Refining a minibinder against a Mesorhizobium tetratricopeptide repeat protein

The target is a tetratricopeptide repeat protein from Mesorhizobium, possibly a single domain of it. The site is a mostly helical surface where aliphatic and aromatic side chains lie among polar and charged ones.

Target sequence: MNFLDRTLSQAATLFLSAGAARADLNYAAAIKGYETVLSLYGEAGQTSLSPEQADRHSRTLEELGLPYTTVGNVEAAGRAFTALLANLEQRSRQETDASVKRDLAISHIKLANIKMVQGDLPTSFDNYETARSMLQELTTSVYGQGSEGGSDQGAEPDARARPYGPAGAQGQNYRQIFARPSG

Starting binder: MDDDDDDDDDEDEEELERVLSELKKKDENLAPFLEIVKKLYKKKGKLNKKVFIALIKAYIAVLDLVRR

The predicted pose of the binder on its target:
Amino acid sequence: MNFLDRTLSQAATLFLSAGAARADLNYAAAIKGYETVLSLYGEAGQTSLSPEQADRHSRTLEELGLPYTTVGNVEAAGRAFTALLANLEQRSRQETDASVKRDLAISHIKLANIKMVQGDLPTSFDNYETARSMLQELTTSVYGQGSEGGSDQGAEPDARARPYGPAGAQGQNYRQIFARPSG
Amino acid sequence: MDDDDDDDDDEDEEELERVLSELKKKDENLAPFLEIVKKLYKKKGKLNKKVFIALIKAYIAVLDLVRR
Repeated sequence: MNFLDRTLSQAATLFLSAGAARADLNYAAAIKGYETVLSLYGEAGQTSLSPEQADRHSRTLEELGLPYTTVGNVEAAGRAFTALLANLEQRSRQETDASVKRDLAISHIKLANIKMVQGDLPTSFDNYETARSMLQELTTSVYGQGSEGGSDQGAEPDARARPYGPAGAQGQNYRQIFARPSG
Repeated sequence: MDDDDDDDDDEDEEELERVLSELKKKDENLAPFLEIVKKLYKKKGKLNKKVFIALIKAYIAVLDLVRR
């Protein structure tokens, strides 16, 4: 195993431990771990990444958002989501998996939320509109020919439904970027 | 002095409160935070309430799409 393979294998291990810290609400440790993961991707440079390695890079950027906002570093959260957006745009050109395109749309929502908090309302609105257009297109490409417009008229088997999974953890994370830190 | 300075701003303030209340039903953590942001920007005289209202409505619409 060469240096780059060992570096990215180390990043995978650290990603898991940073995720455990995040799940335990230890946001300082989570930030440190995830930032180290990003540094290891920087050391790996511009080599081609496997889909799993590219996904871990994207998820690291995404998972930093809640810890950064919880500790009050809205600027760092914004930079992470901007990098996530660029990263997912590149991946969406190479990967045909609809989950990457859905994650890209969600990254626009996360950035829009940060820009709204910062008072950059035009940028926030543009990102919400982009996300709306992308999510609408994804719905149309999967169901659009058979079920249009009246989606509230479809089966409402539950009001709390997750009808089709965008990555559920990703959706939860963007909603929690404004959660109050606990004392 | 109250900073609801212009006439139409009172109606916009009431509408902003309504859309923040609607947002709270869909995202219970974001709406209270945005009320704080609204107050800070209003105090500084920089709040464009009509744009802020349109923005919150856009987010609510996107939330419905994500849940599908």

The binder has 68 residues, and every residue named here with a higher number belongs to the target. All structures and changes in binding are computed predictions, unconfirmed by experiment. Each variant is made from the best design so far, the template, and compared with it.

The first variant is L30F+F33S+Y59T+R68W. In binder helix 2, Leu30 touches the target's Phe178 and Phe33 touches Val117. Tyr59 in helix 3 lies against Ile109, Asn113 and Tyr128, while terminal Arg68 has no stable partner. Predicted affinity decreases, and no reliable pose emerges. Replacing two aromatic rings with small polar groups probably removes useful packing.

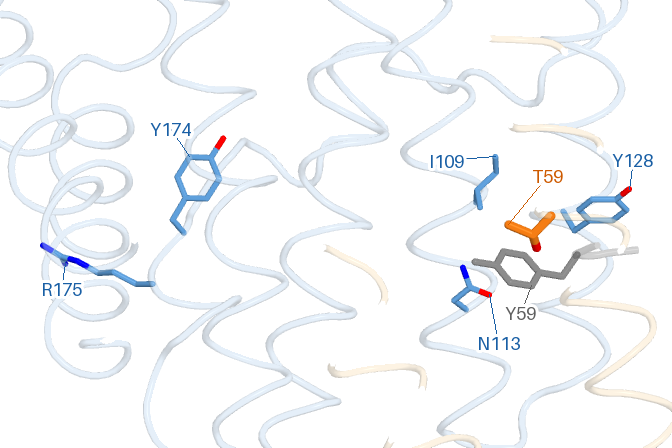
Y59T near target Ile109, Asn113 and Tyr128, with the old side chain gray, the new one orange and target residues blue. The close-ups each come from a single predicted structure, whose polar contacts are dashed; the text goes by what most predictions agree on, which may be fewer bonds.

L34M+V62P+R68F changes the terminus along with Leu34, which rests on Met116, and Val62, which meets Ile109, Tyr128 and Arg132. The variant underperforms in silico and cannot be placed with confidence. Proline lacks a backbone hydrogen-bond donor and may disrupt helix 3.

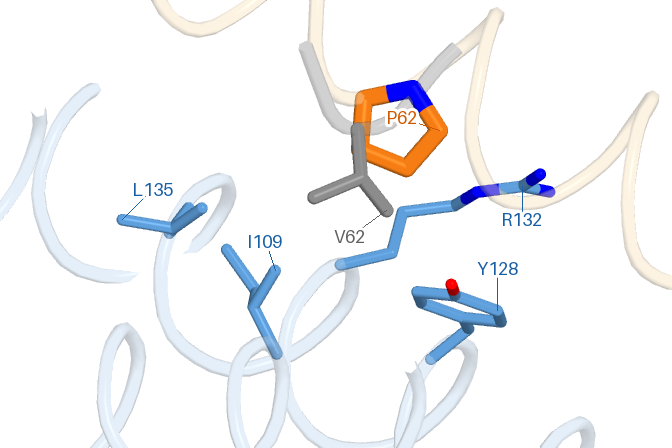
V62P laid onto the template's pose, beside target Ile109, Tyr128 and Arg132.

L55I+A58D+L63T+L65W falls within helix 3. Leu55 nestles among Met116, Leu121, Ser124, Phe125 and Tyr128; Ala58 touches Tyr128, Leu63 touches Tyr174, and Leu65 meets Arg132 and Leu135. The set is predicted to weaken binding, leaving the pose uncertain. An aspartate near the target's Glu129 is one possible cause.

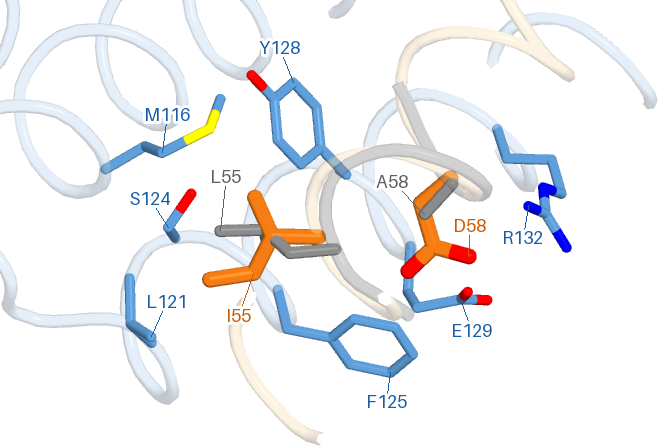
L55I+A58D overlaid on the template's pose, near target Leu121, Phe125, Tyr128 and Glu129.

In E13N+L30F+A58M, Glu13 of helix 1 has no lasting contact, while Leu30 and Ala58 start on Phe178 and Tyr128. Predicted affinity increases greatly, and this becomes the template. In a shifted pose, Phe30 meets Asn113, Met58 spans Phe125, Tyr128 and Glu129, and Val66 gains Ile106 and Leu135. Methionine plausibly covers surface that alanine cannot reach.

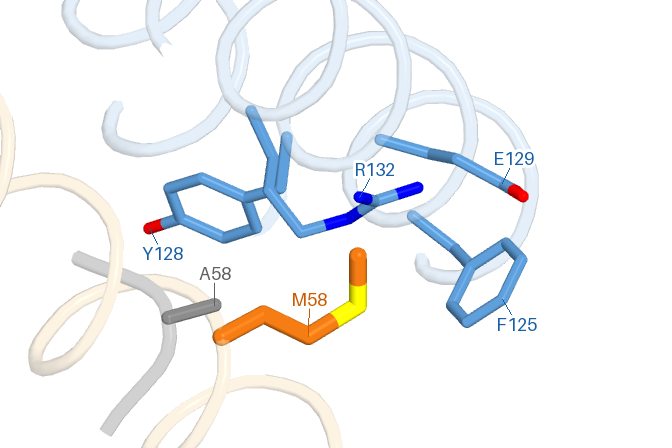
A58M with target Phe125, Tyr128 and Glu129.

L34E+V37K+I56V+V66A alters Leu34 and Val37, which sit on Met116 and Val117, and Ile56, which grazes Met116. Val66 contacts Ile106 and Leu135, and its backbone hydrogen-bonds to Arg102. The modelled interface deteriorates. Neither new charged residue finds a partner, and Ala66 keeps only the backbone bond, suggesting a cost in hydrophobic packing.

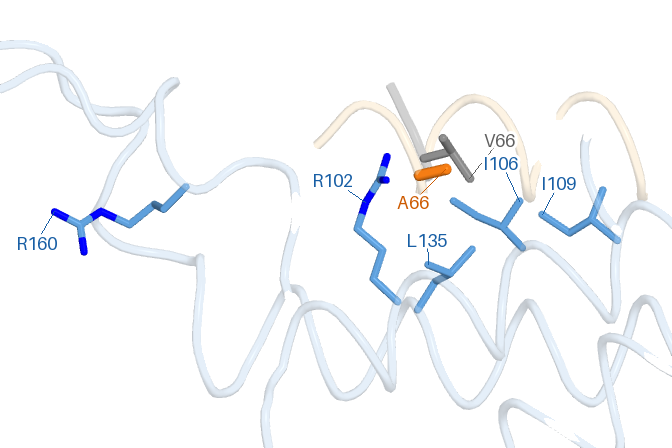
V66A beside target Arg102, Ile106 and Leu135.

L34W+I56V+R68N revisits both of those neighbours of Met116, plus the free terminus. Predicted affinity decreases sharply. Trp34 and Val56 are disengaged, Phe30 loses Asn113, and Asn68 only brushes Thr139. Tryptophan may fit poorly where leucine sat.

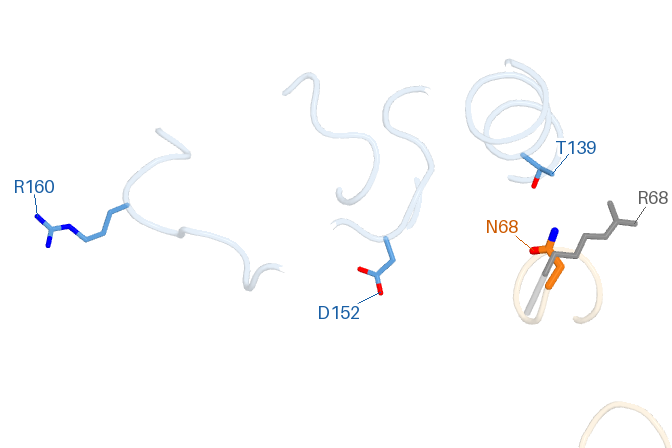
R68N with target Thr139, Asp152 and Arg160.

D12E+K57Q+M58A changes two residues without stable contacts and removes the methionine lying across Phe125, Tyr128 and Glu129. It underperforms in silico. Ala58 reaches only Tyr128, and Tyr59 loses Asn113 as the binder moves, supporting the idea that a long side chain helps at position 58.

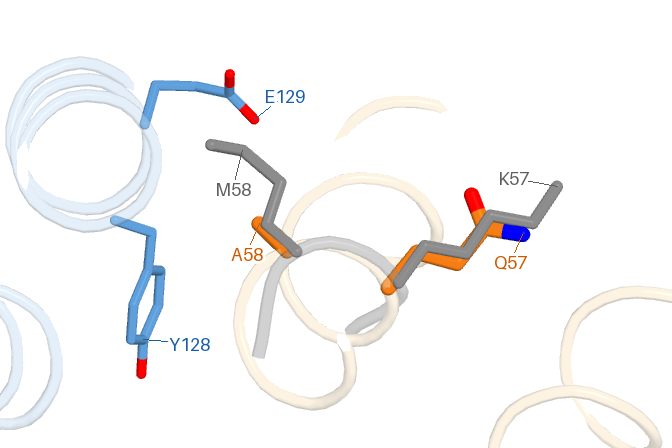
K57Q+M58A near target Tyr128 and Glu129, with the template laid onto the new pose.

L34N+L55K+I56L replaces residues around Met116, including Leu55 in its pocket by Leu121, Phe125 and Tyr128. The combination is predicted to diminish binding severely and yields no dependable pose. Burying lysine's charge in that greasy pocket is probably costly.

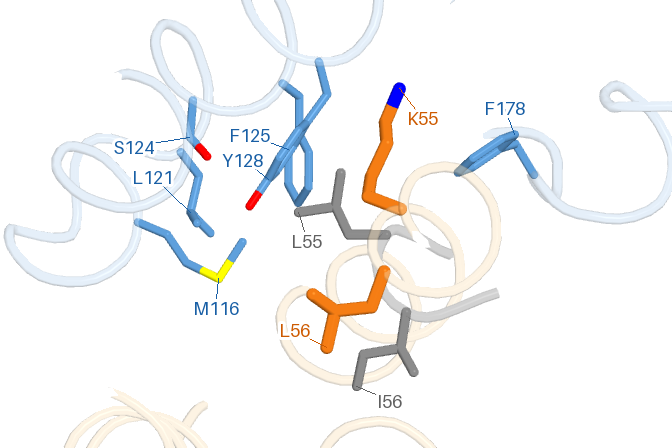
L55K+I56L among target Met116, Leu121, Phe125 and Tyr128.

Next comes F33Q+A61E+V62I+L65I. Phe33 rests on Val117, Ala61 is unengaged, Val62 touches Ile109 and Arg132, and Leu65 touches Arg132, Leu135 and Gln136. The modelled interface improves, and all four mutations carry forward. Glu61 forms a salt bridge with Arg132, Ile62 adds Tyr128, Ile65 keeps Leu135, and Gln33 skims Thr69 and Val117. The charge pair and fuller packing at position 62 may both contribute.

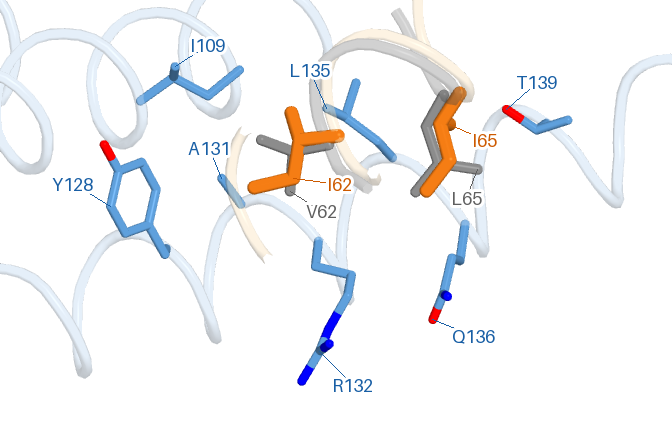
V62I+L65I with target Ile109, Tyr128, Arg132 and Leu135.

L34P+M58S+R67L affects Leu34 on Met116, the unpartnered Arg67, and Met58, whose reach now includes Arg132. Predicted affinity decreases steeply, with no trustworthy pose. Proline may distort helix 2, while serine is probably too small and polar to stand in for methionine.

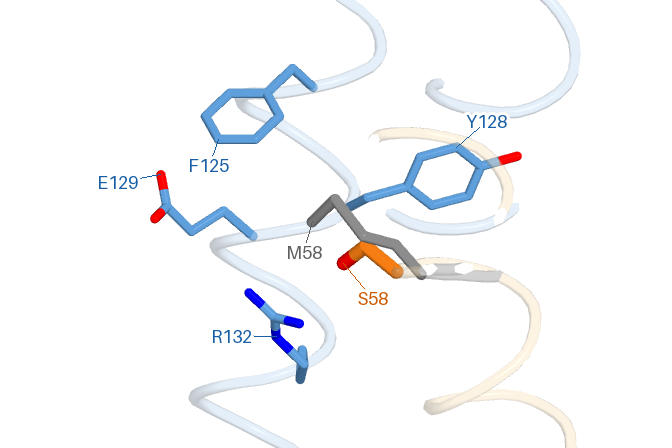
M58S placed on the template's pose, near target Phe125, Tyr128, Glu129 and Arg132.

With F30L+Y59D+E61Q+I62V, the contacts involved are Phe30 on Asn113, Met116 and Val117, the Glu61 salt bridge, and Tyr59 and Ile62 on Ile109 and Tyr128. Tyr59 also hydrogen-bonds to Asn113. The variant underperforms badly in silico, and its placement is unresolved. Lost aromatic surface and a lost charge pair could both be responsible.

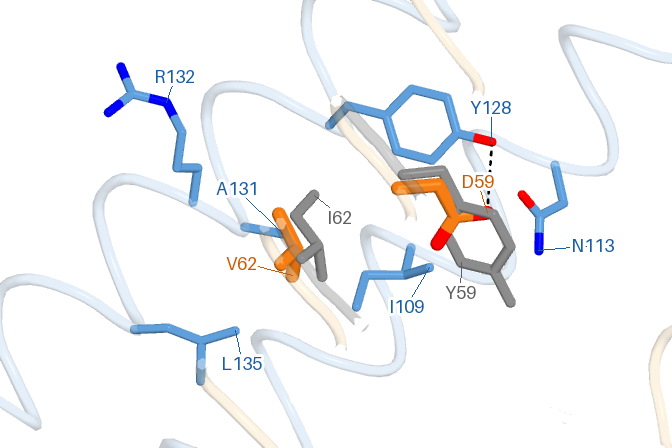
Y59D+I62V beside target Ile109, Asn113, Tyr128 and Arg132.

In Y41F+V51R+E61I+R68A, Tyr41 of helix 2 starts out hydrogen-bonded to the backbone of Met116 and Gly119. Val51 touches Leu121, Glu61 pairs with Arg132, and Arg68 grazes Ala155. Predicted affinity is about unchanged, so the template stays. Phe41 still lies against Gly119 and Leu121, but the pose moves: Arg51 bonds to the Ile177 backbone and touches Phe178, while Ile61 meets Gln170 and Tyr174. These gains may offset the lost polar bonds.

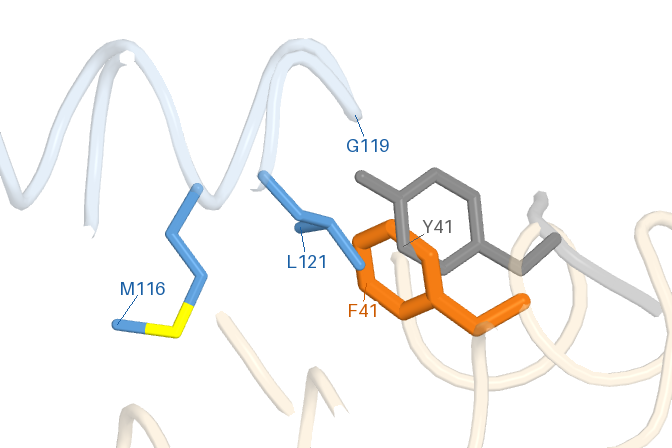
Y41F near target Met116, Gly119 and Leu121, with the template laid onto the new pose.

V37A+Y59F+E61D trims Val37 on Val117, Tyr59 at Asn113 and Glu61 at Arg132. This is predicted to weaken binding. Ala37 and Phe59 retain their packing, but the hydrogen bond to Asn113 and the salt bridge disappear. Aspartate may be too short to reach Arg132.

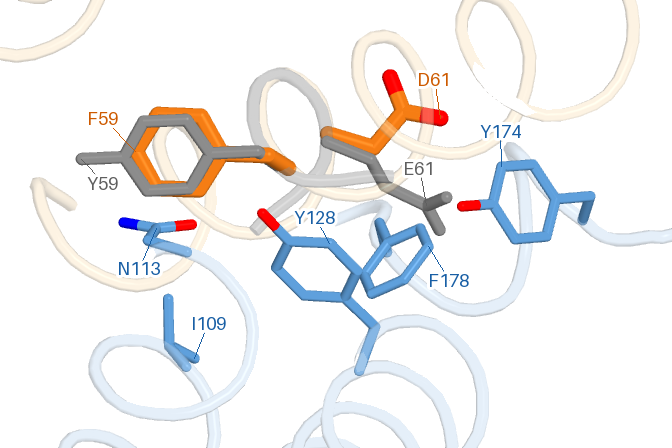
Y59F+E61D near target Ile109, Asn113 and Tyr128, with the template overlaid on the new pose.

F30N+Y41M+R67Q replaces unengaged Arg67 and two helix 2 aromatics: Phe30 on Asn113, Met116 and Val117, and Tyr41 by Gly119 and Leu121. The modelled interface deteriorates markedly. Asn30 hardly reaches Asn113, Met41 holds no contact, and Leu34 leaves Met116. The rings may help seat this helix, consistent with Phe41 being tolerated earlier.

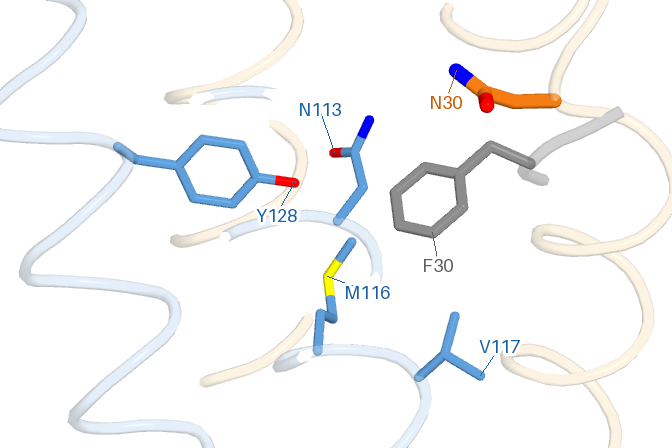
F30N with target Asn113, Met116 and Val117.

F30M+L55V+E61Q+R68D changes the ring on Asn113, the pocket leucine, the partner of Arg132 and the terminus near Ala155. It is predicted to diminish binding greatly. Met30 makes only glancing contacts, Val55 loses Ser124, Gln61 touches Arg132 without a salt bridge, and Tyr59 parts from Asn113. Several losses probably add up.

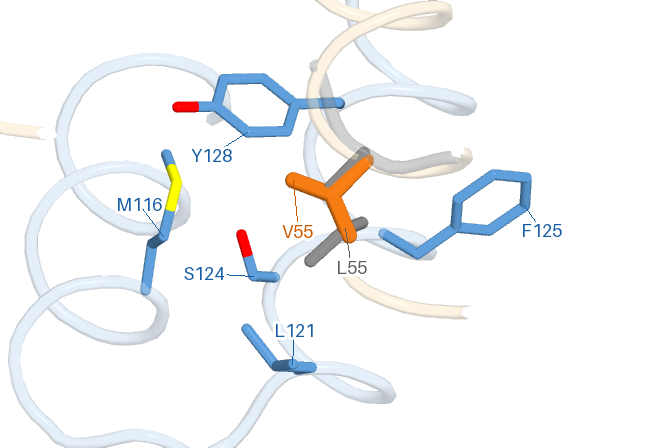
L55V among target Met116, Leu121, Ser124, Phe125 and Tyr128, with the template laid onto the new pose.

Of the residues changed in E17D+V37E+N48E, only Val37 has a steady partner, Val117. The variant outperforms in silico and becomes the template. Glu37 and Glu48 just brush Val117 and Leu121, and Asp17 stays free. As the pose shifts, Val51 gains Phe178 and Ala54 gains Tyr174, while Phe30 loses Met116 and Val117. The new side chains' own contacts do not explain the gain.

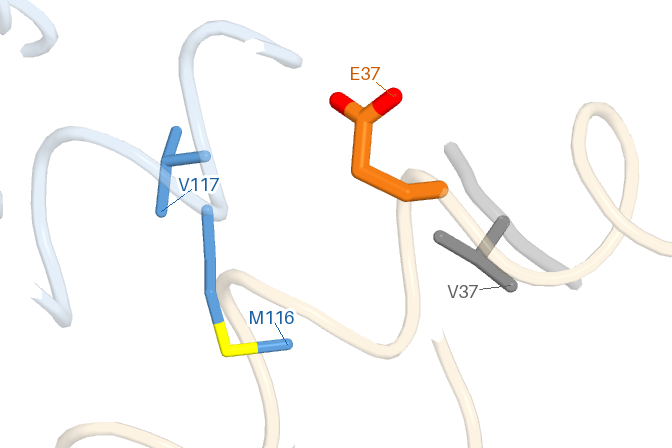
V37E beside target Met116 and Val117.

N29S+E37V+D64N+R68Q involves unengaged Asn29 and Asp64, plus Glu37 and Arg68, which lightly touch Val117 and Gln145. Predicted affinity decreases substantially. Val37 settles back on Val117, but Leu34 and Leu55 lose Met116, and Ala54 loses Tyr174. Removing two acidic residues may favor a poorer pose, though the cause is unclear.

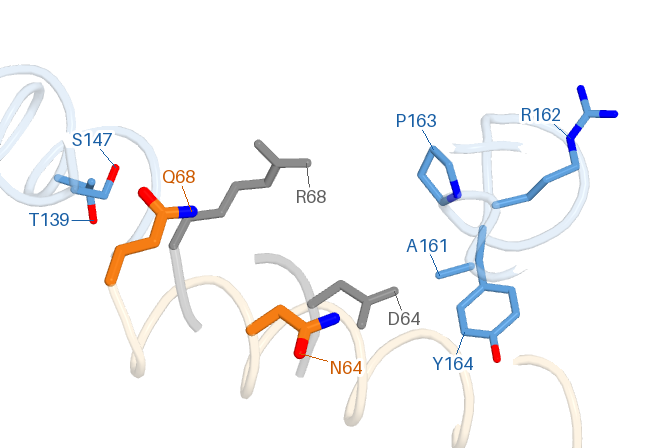
D64N+R68Q with target Thr139, Ser147 and Arg162.

The best design carries E13N+E17D+L30F+F33Q+V37E+N48E+A58M+A61E+V62I+L65I. It far outperforms the starting binder in silico, and its interface is modelled with confidence.

Final sequence: MDDDDDDDDDEDNEELDRVLSELKKKDENFAPQLEIEKKLYKKKGKLEKKVFIALIKMYIEILDIVRR

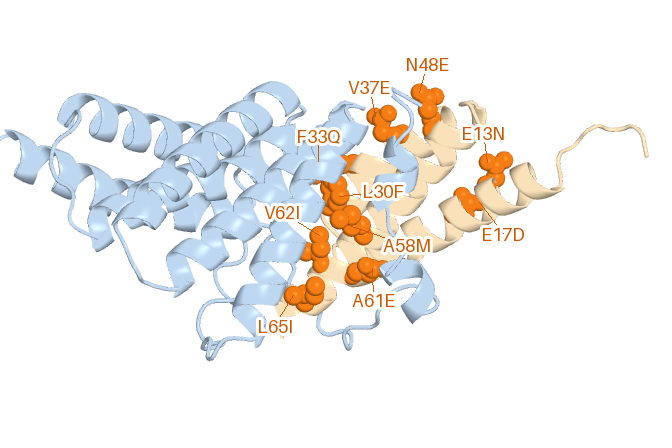
The final complex, with the target pale blue, the binder pale orange and side chains that differ from the start as orange spheres.

For this target, the predictions favor a largely hydrophobic face on binder helix 3, centred on the target's Tyr128. Leu55 fills the pocket by Met116, Leu121 and Phe125, and the long Met58 stretches from Phe125 to Glu129. Aromatic Tyr59 and branched Ile62 cover Ile109. Nonpolar Val51, Phe52, Ala54 and Ile65 extend the patch, while glutamate at position 61 has the charge and length to pair with Arg132.

On helix 2, the models prefer aromatic rings at positions 30 and 41 and leucine at 34, facing Asn113, Leu121 and Met116 respectively. Position 37 need not be hydrophobic, since the best design has glutamate there. The predictions argue against proline in either contact helix, charge at position 55, small or charged replacements at 58 and 59, and polar or bulky ones at 34. Because the mutations always come in groups, each of these preferences remains an inference.